The target was a phosphotyrosine protein phosphatase I domain-containing protein from Candidatus Saccharibacteria.

Target sequence: MRILFVCEGNMMRSQMAEVFYNSLTNSSAATSAGATAETKDHISPRAIEVLDEVGIDGRNLRPKQATPAMVEQADRVVYFPSDFMPDYVKDSPKAELWDVVDPHYHREQGMDLVRTVRDDIRHKVAVLVSKT

Starting minibinder sequence: SVEARRRQMLRSLFVQEQARIVLRRMGVTDPGLIEGLLEDLLEALHEFTERREREGDPDAQALTLADMLEVAREVLARNGVPAQ

Backbone model:
Amino acid sequence: MRILFVCEGNMMRSQMAEVFYNSLTNSSAATSAGATAETKDHISPRAIEVLDEVGIDGRNLRPKQATPAMVEQADRVVYFPSDFMPDYVKDSPKAELWDVVDPHYHREQGMDLVRTVRDDIRHKVAVLVSKT
Amino acid sequence: SVEARRRQMLRSLFVQEQARIVLRRMGVTDPGLIEGLLEDLLEALHEFTERREREGDPDAQALTLADMLEVAREVLARNGVPAQ
């Protein structure tokens, strides 16, 4: 089963979901992408930091631009809120919304928010895996 | 590099569509005006990102809609285009 996680930039939320899914399932079944990822050449240093805290090295992770082909190739799609989320993601019958905040819009809340988002995503992934 | 990222932004159909969305959100609906502003807005967004990188922002590349609207407001102003 192939799953695609999509967030706005593919710099934090969808990257964490990918690595948690693949770690928990001991697989490469998950990948991730971003609605606005094409010009980004690294993931968030804050994402790397909170992944380090749970024993995952995210330094080789790279943002990937979402495409219709990725959605077509996936068996399931999970996406996070974004004003730039394309209709081919949002309208896909494969798609499920995870309503998890993007910490980049709330920088003043610091690393505590990033850790909360990490843990929320880790929990949601564990639930998803238990159902499949 | 800075120049390679600039060229990628200016040529990217994905970034161009993001910029068009922003202009429409500002109330610019005429397609000809949108296309006429597009390069100027893309250049301004590139410079905004570069400035945040120079200032040490660890998430400089993560432009939010709010960031893009602020940049677009400046571009409209210097081009004499009223905004919503």
């Amino acid at each position: 089963m192939r799953i695609l996680f999509v967030c706005e930039g593919n710099m934090m939320r969808s990257q964490m979901a990918e690595v948690f899914y693949n770690s928990l399932t001991n697989s490469s079944a998950a990948t991730s992408a971003g609605a606005t990822a094409e010009t980004k050449d690294h993931i968030s240093p804050r994402a790397i930091e909170v992944l380090d805290e749970v024993g995952i090295d995210g330094r080789n992770l790279r943002p990937k631009q979402a495409t219709p082909a990725m959605v077509e190739q996936a068996d399931r799609v999970v996406y996070f809120p974004s004003d730039f989320m394309p209709d081919y993601v949002k309208d896909s019958p494969k798609a499920e919304l995870w309503d998890v905040v993007d910490p980049h819009y709330h920088r003043e809340q610091g690393m505590d928010l990033v850790r909360t988002v990490r843990d929320d995503i880790r929990h949601k992934v564990a639930v998803l895996v238990s159902k499949t | 590099s800075v120049e390679a990222r600039r060229r990628q932004m200016l040529r990217s159909l994905f970034v161009q569509e993001q910029a068009r969305i922003v202009l429409r959100r500002m109330g610019v609906t005429d397609p000809g005006l949108i296309e006429g502003l597009l390069e100027d807005l893309l250049e301004a967004l590139h410079e905004f990102t570069e400035r945040r990188e120079r200032e040490g922002d660890p998430d400089a590349q993560a432009l939010t809609l709010a960031d893009m609207l602020e940049v677009a407001r400046e571009v409209l102003a210097r081009n004499g285009v009223p905004a919503q």

All structures, and every verdict on whether a replacement strengthened, weakened or preserved binding, were computed rather than measured.

## Candidate 1: Val15Ser and Gln18Ser

Both replacements fell in the binder's second helix, where Val15 lay against target Thr39 and Gln18 against target Thr36 and Phe84. The pair was predicted to be deleterious, and the starting design remained the running best. No reliable bound structure emerged. The small serines may have left this surface poorly covered, though their effects could not be separated.

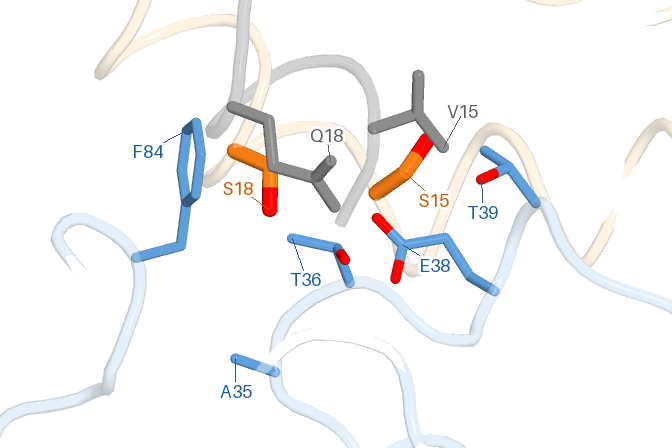
Val15Ser and Gln18Ser, with old side chains in gray, new ones in orange, and target residues including Thr36, Thr39 and Phe84 in blue. Throughout, dashed lines are the polar contacts of just the one model drawn; the text counts only contacts that most of the models share.

## Candidate 2: Val22Leu

Further along that helix, Val22Leu enlarged a side chain that rested on target Phe84. This candidate underperformed badly in silico and was dropped. It could not be placed on the target with confidence, but the space beside the aromatic ring may have been too tight for leucine.

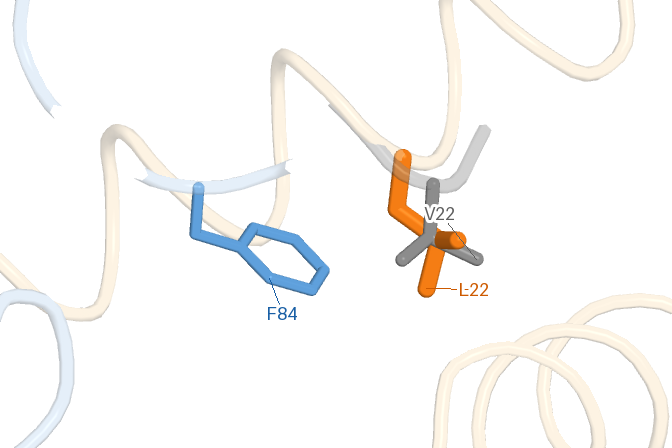
Val22Leu beside target Phe84.

## Candidate 3: Gln8Lys and Leu13Pro

Binder Gln8, in the first helix, hydrogen-bonded to the backbone of target Glu38 and leaned on target Thr39, while binder Leu13 had no persistent target contact. Together, Gln8Lys and Leu13Pro were expected to enhance affinity, and both entered the running best.

Lys8 lay against target Glu38, which binder Phe14 no longer touched, and Pro13 stayed clear of the target. A positive charge may have suited this acidic loop, or proline may have steadied the start of the second helix. Neither replacement was tested alone.

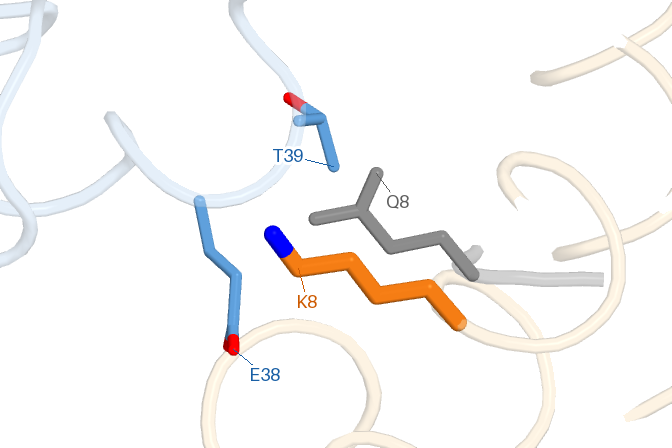
Gln8Lys with target Glu38 and Thr39.

## Candidate 4: Gln61Ser

Gln61Ser shortened a residue in the loop between the binder's third and fourth helices. The glutamine had nestled against target Lys40 and Asp41, hydrogen-bonding to the former through its own backbone and to both backbone and side chain of the latter. The replacement was predicted to be strongly deleterious and was not kept.

Ser61 only grazed target Met11, Lys40 and His42, and a salt bridge between binder Arg25 and target Asp83 also disappeared. Although polar, serine probably lacked the reach to maintain the network.

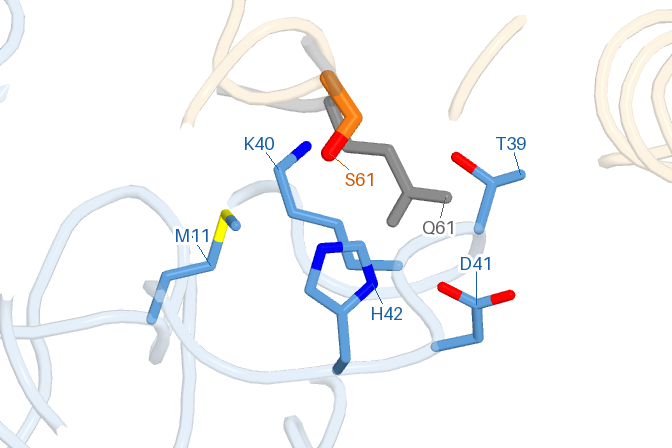
Gln61Ser near target Met11, Lys40, Asp41 and His42.

## Candidate 5: Arg5Glu and Thr64Met

Arg5Glu reversed a first-helix charge that had paired with target Asp41, and Thr64Met lengthened a loop residue lying against target Tyr105. The combination was expected to reduce affinity sharply, so the running best stood. The model gave no trustworthy complex. Repulsion from the aspartate and crowding near the tyrosine were both plausible causes.

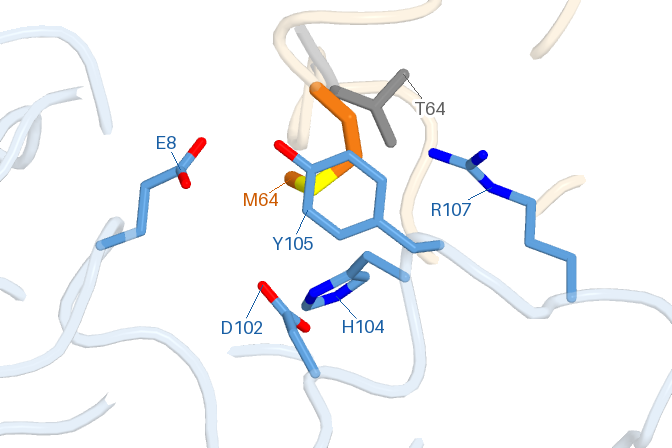
Thr64Met among target residues including His104, Tyr105 and Arg107.

## Candidate 6: Phe14Val

Phe14Val removed an aromatic ring, early in the binder's second helix, that had contacted target Gln65. The candidate outperformed the running best in silico and took its place. Val14 merely brushed target Ala35, Glu38 and Gln65, so added contact did not explain the gain. Perhaps the ring had been too bulky for the helix to settle comfortably.

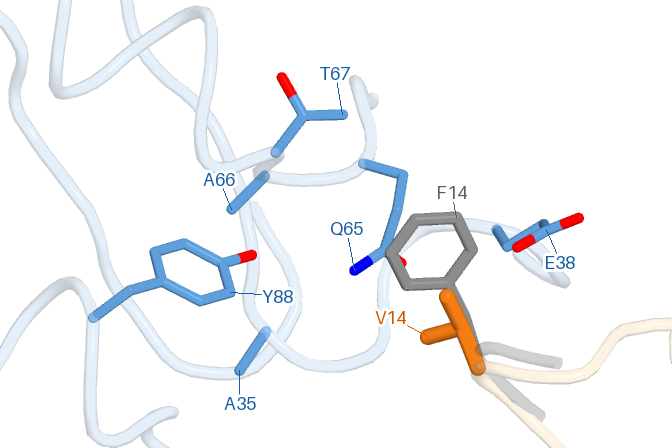
Phe14Val with target residues including Ala35, Glu38 and Gln65.

## Candidate 7: Lys8Tyr

Lys8Tyr put an aromatic side chain where the binder's lysine had rested on target Glu38. It was predicted to be neutral, and lysine stayed. Tyr8 kept the contact and hydrogen-bonded to the glutamate, which binder Val14 and Val15 now also touched, while binder Arg5 came away from target Thr39. The gains and losses may have cancelled.

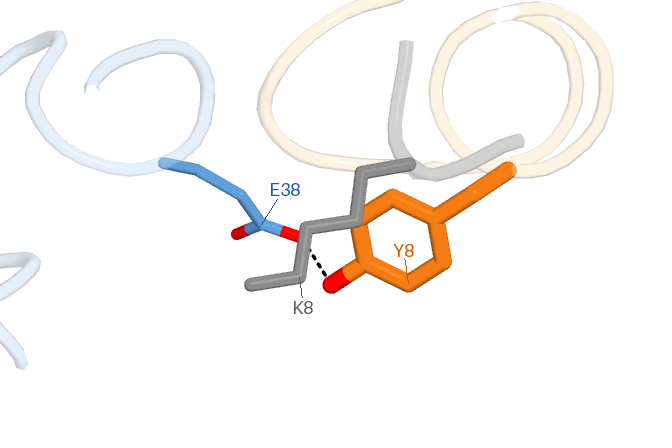
Lys8Tyr beside target Glu38.

## Candidate 8: Lys8Ile

Lys8Ile offered target Glu38 a branched hydrocarbon in place of the same lysine. This was expected neither to help nor to hurt, and the running best was unchanged. Ile8 also lay against the glutamate. With lysine, tyrosine and isoleucine faring alike, a positive charge seemed unnecessary here.

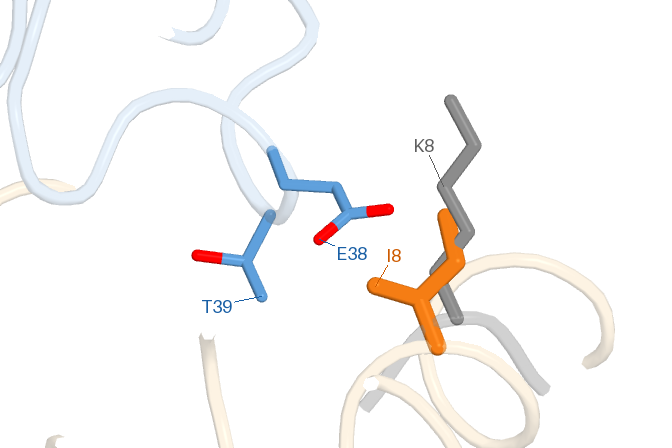
Lys8Ile with target Glu38 and Thr39.

## Candidate 9: Asp59Thr

Binder Asp59, in the same loop as Gln61, formed a salt bridge with target Arg46. It also hydrogen-bonded to target Ser44, touched target His104 and bonded through its backbone to target Arg107. Asp59Thr was expected to hurt severely and was discarded. Its bound arrangement was uncertain, but loss of the carboxylate in an arginine-rich site was a likely cause.

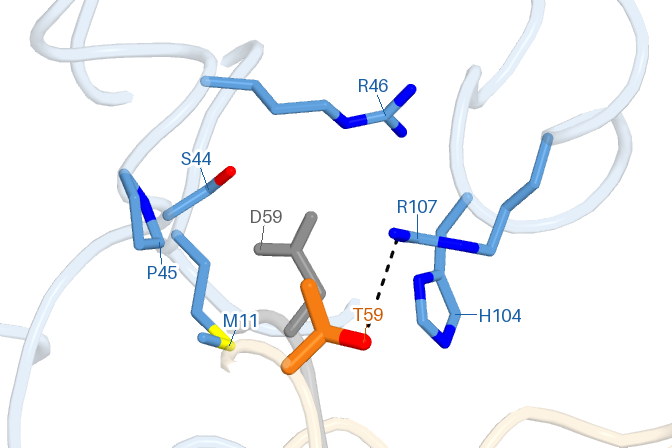
Asp59Thr near target Ser44, Arg46, His104 and Arg107.

## Candidate 10: Ile21Gln

Ile21Gln introduced a polar side chain where the binder's second helix met target Phe84. The candidate underperformed in silico, so isoleucine was retained. Gln21 scarcely reached the ring, and binder Arg25 traded its salt bridge with target Asp83 for a hydrogen bond to that residue's backbone. Poorer hydrophobic cover of the phenylalanine probably contributed.

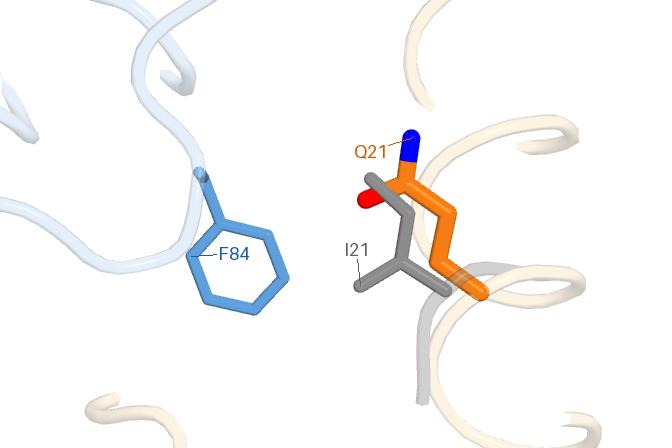
Ile21Gln beside target Phe84.

## Candidate 11: Ala66Pro

Near the start of the binder's fourth helix, Ala66 made only glancing contact with target Tyr105. Ala66Pro was predicted to be beneficial and joined the running best. Pro66 sat against the tyrosine. Proline rings pair well with aromatic side chains and are tolerated in a helix's first turn, so both packing and a stiffer backbone may have helped.

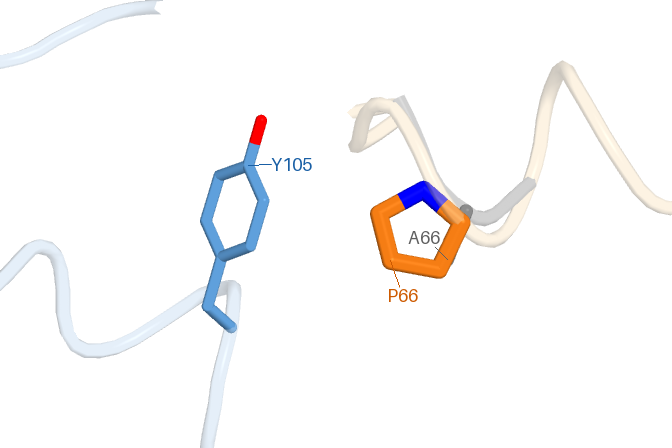
Ala66Pro beside target Tyr105.

## Candidate 12: Gln18Val and Ile21Gln

This candidate combined Gln18Val with Ile21Gln. Both original binder residues had touched target Phe84, and Gln18 also reached target Thr36. The pair was predicted to be neutral and was not carried forward.

Val18 kept only the phenylalanine contact, while Gln21 skimmed target Asp83 and Phe84. Elsewhere, binder Lys8, Asp59 and Gln61 gained packing against target Thr39, Ser44 and Met11, respectively. Valine may have offset the earlier cost of Ile21Gln, although the binder now also carried Pro66, which clouded the comparison.

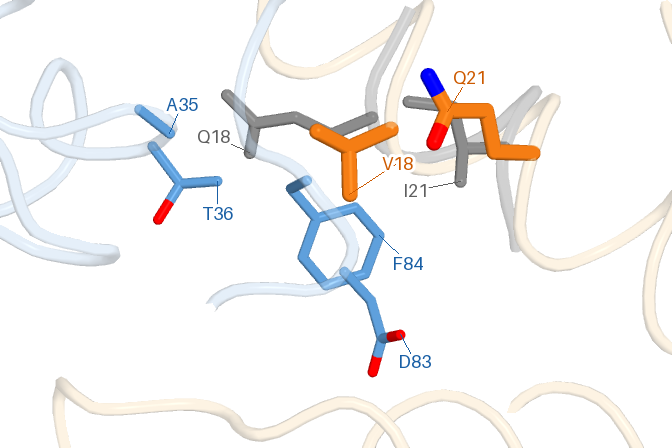
Gln18Val and Ile21Gln with target Ala35, Thr36, Asp83 and Phe84.

## Candidate 13: Gln61Gly

Gln61Gly removed the binder side chain that lay along target Lys40 and hydrogen-bonded to target Asp41. It was expected to reduce affinity, and glutamine stayed. Gly61 hardly met the lysine, and in the binder's first helix Arg5 and Met9 lost hold of target Asp41 and Thr39, respectively. As with serine, the likely problem was the loss of glutamine's long polar reach.

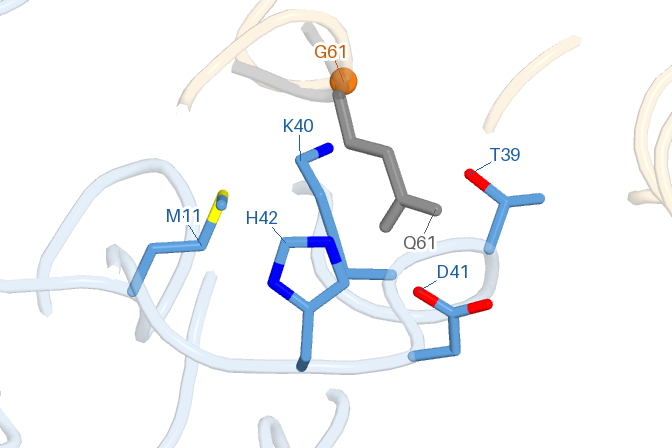
Gln61Gly near target Thr39, Lys40, Asp41 and His42.

## Candidate 14: Asp59Leu

Asp59Leu exchanged the binder carboxylate that engaged target Ser44 and Arg46 for a similarly shaped hydrocarbon. In silico it underperformed the running best by a wide margin and was set aside.

Leu59 fitted against target Ser44, His104 and Arg107, but without the salt bridge or hydrogen bonds. Binder Pro58 and Ala62 gained backbone hydrogen bonds to target His42 and His104, while binder Pro58 and Val15 parted from target Pro45 and Thr39. Taken with the threonine result, this suggested that filling the site could not substitute for aspartate's charge and bonding.

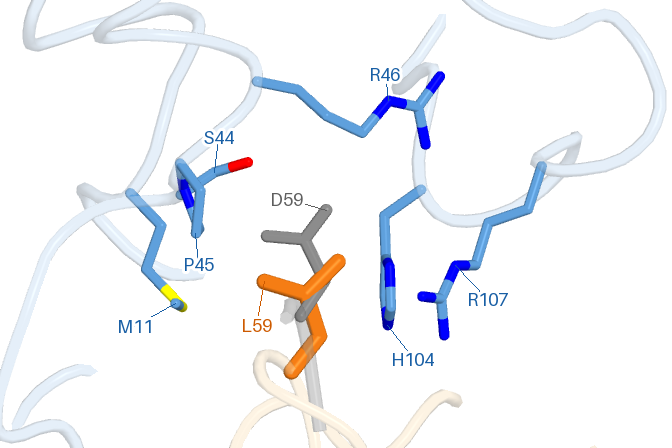
Asp59Leu among target Ser44, Pro45, Arg46, His104 and Arg107.

## Candidate 15: Val14Lys and Arg25Leu

These replacements lay toward opposite ends of the binder's second helix. Val14 had lightly touched target Ala35, Glu38 and Gln65, and Arg25 had formed a salt bridge with target Asp83. The pair was predicted to be highly deleterious, and neither was kept.

Lys14 leaned on target Gln65, Leu25 made no lasting target contact, and binder Val15 left target Thr39. The missing salt bridge, renewed bulk at position 14, or both could have been responsible.

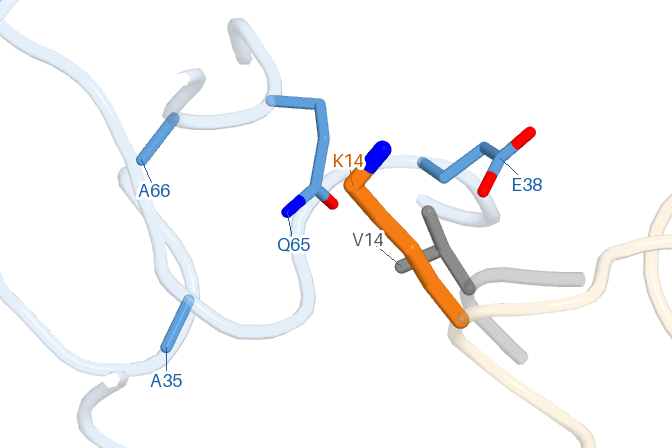
Val14Lys with target Ala35, Glu38, Gln65 and Ala66.

## Candidate 16: Asp40Glu

Asp40Glu lengthened an acidic residue in the binder's third helix that had no stable contact with the target. Affinity was expected to be unchanged, and the running best stood. Glu40 likewise found no target partner, as seemed reasonable for a conservative replacement outside the interface.

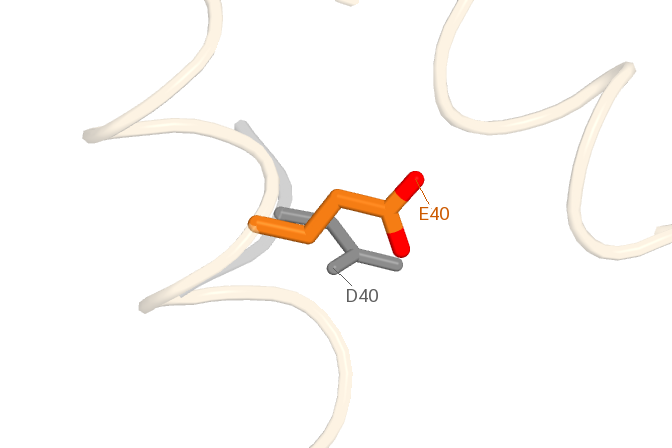
Asp40Glu on the binder, with no target residue near enough to be drawn.

## Candidate 17: Leu63Phe

Leu63Phe enlarged a binder loop residue that just reached target Glu8. The candidate matched the running best in silico and was not adopted. Phe63 made only faint contact with target Glu8 and Lys40. Binder Lys8 took over the salt bridge to target Asp41 and the packing against target Thr39 from binder Arg5 and Met9, and binder Val14 met target Thr36. The ring apparently added little, and the other contacts were mostly redistributed.

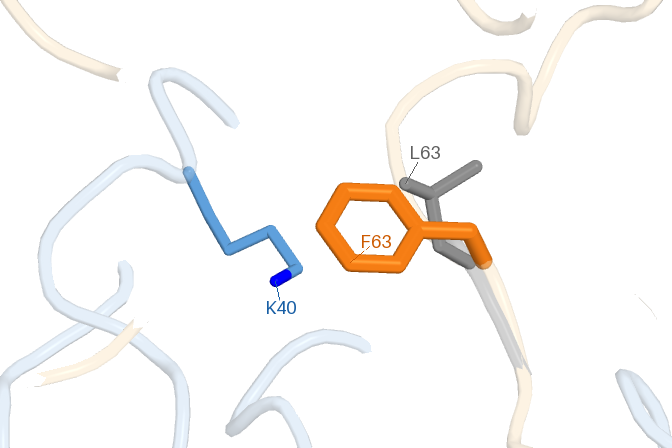
Leu63Phe near target Lys40.

## Candidate 18: Val15Met and Leu41Phe

Binder Val15 rested on target Thr39, whereas binder Leu41, in the third helix, had no regular target partner. Val15Met and Leu41Phe together were expected to help, and this candidate became the running best.

Met15 kept the threonine contact and Phe41 stayed off the target. Binder Val14 gained a backbone hydrogen bond to target Glu38, and binder Lys8 again took over from Arg5 and Met9 at target Asp41 and Thr39. That exchange had also accompanied a neutral result, so it probably did not explain the gain alone. Methionine may have reseated the second helix, or phenylalanine may have improved the binder's own packing; the two were not separated.

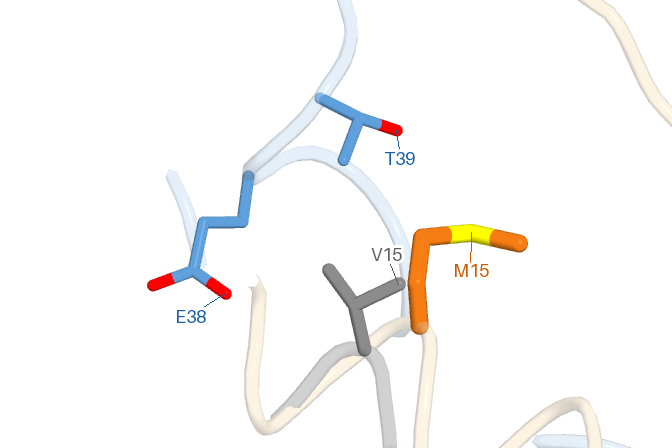
Val15Met with target Glu38 and Thr39.

## The overall best design

Candidate 18 ranked highest and far outperformed the start in silico, with a confidently modelled interface. It carried Gln8Lys, Leu13Pro, Phe14Val, Val15Met, Leu41Phe and Ala66Pro.

Final sequence: SVEARRRKMLRSPVMQEQARIVLRRMGVTDPGLIEGLLEDFLEALHEFTERREREGDPDAQALTLPDMLEVAREVLARNGVPAQ

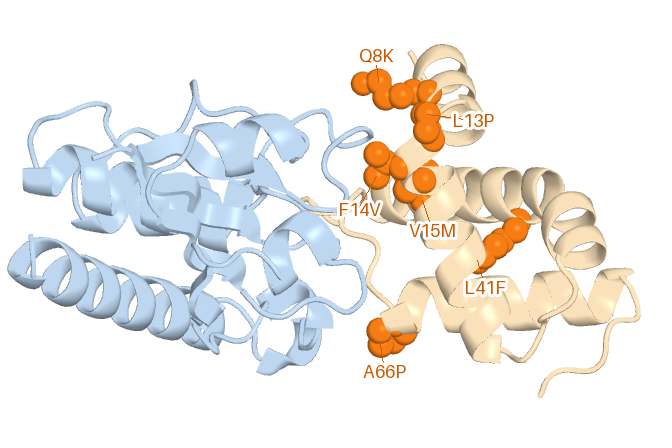
The whole final complex, with the target in pale blue, the binder in pale orange and side chains that differ from the start as orange spheres.

## What the predictions favored

The clearest preferences lay in the binder's loop before the fourth helix. The predictions favored aspartate at 59, facing target Ser44 and Arg46, and glutamine at 61, reaching target Lys40 and Asp41. The uncharged replacements tried at 59 and the short ones at 61 were all expected to hurt.

Around target Phe84, the preferred design offered a largely hydrophobic patch of binder Gln18, Ile21, Val22, Leu65 and Met68, bordered by the salt bridge from binder Arg25 to target Asp83. The results argued against leucine at 22, glutamine alone at 21 and, less certainly, removing Arg25. Proline at binder position 66 was favored against target Tyr105.

Along the target loop from Ala35 to Asp41, compact valine was preferred to phenylalanine at binder position 14, and paired serines at 15 and 18 were disfavored. Binder Met15 with Phe41, and Lys8 with Pro13, were supported only as pairs, just as Glu5 with Met64 was disfavored only as a pair. Binder positions 8, 40 and 63 tolerated the alternatives tried, making them the likeliest places to vary without a predicted loss of affinity.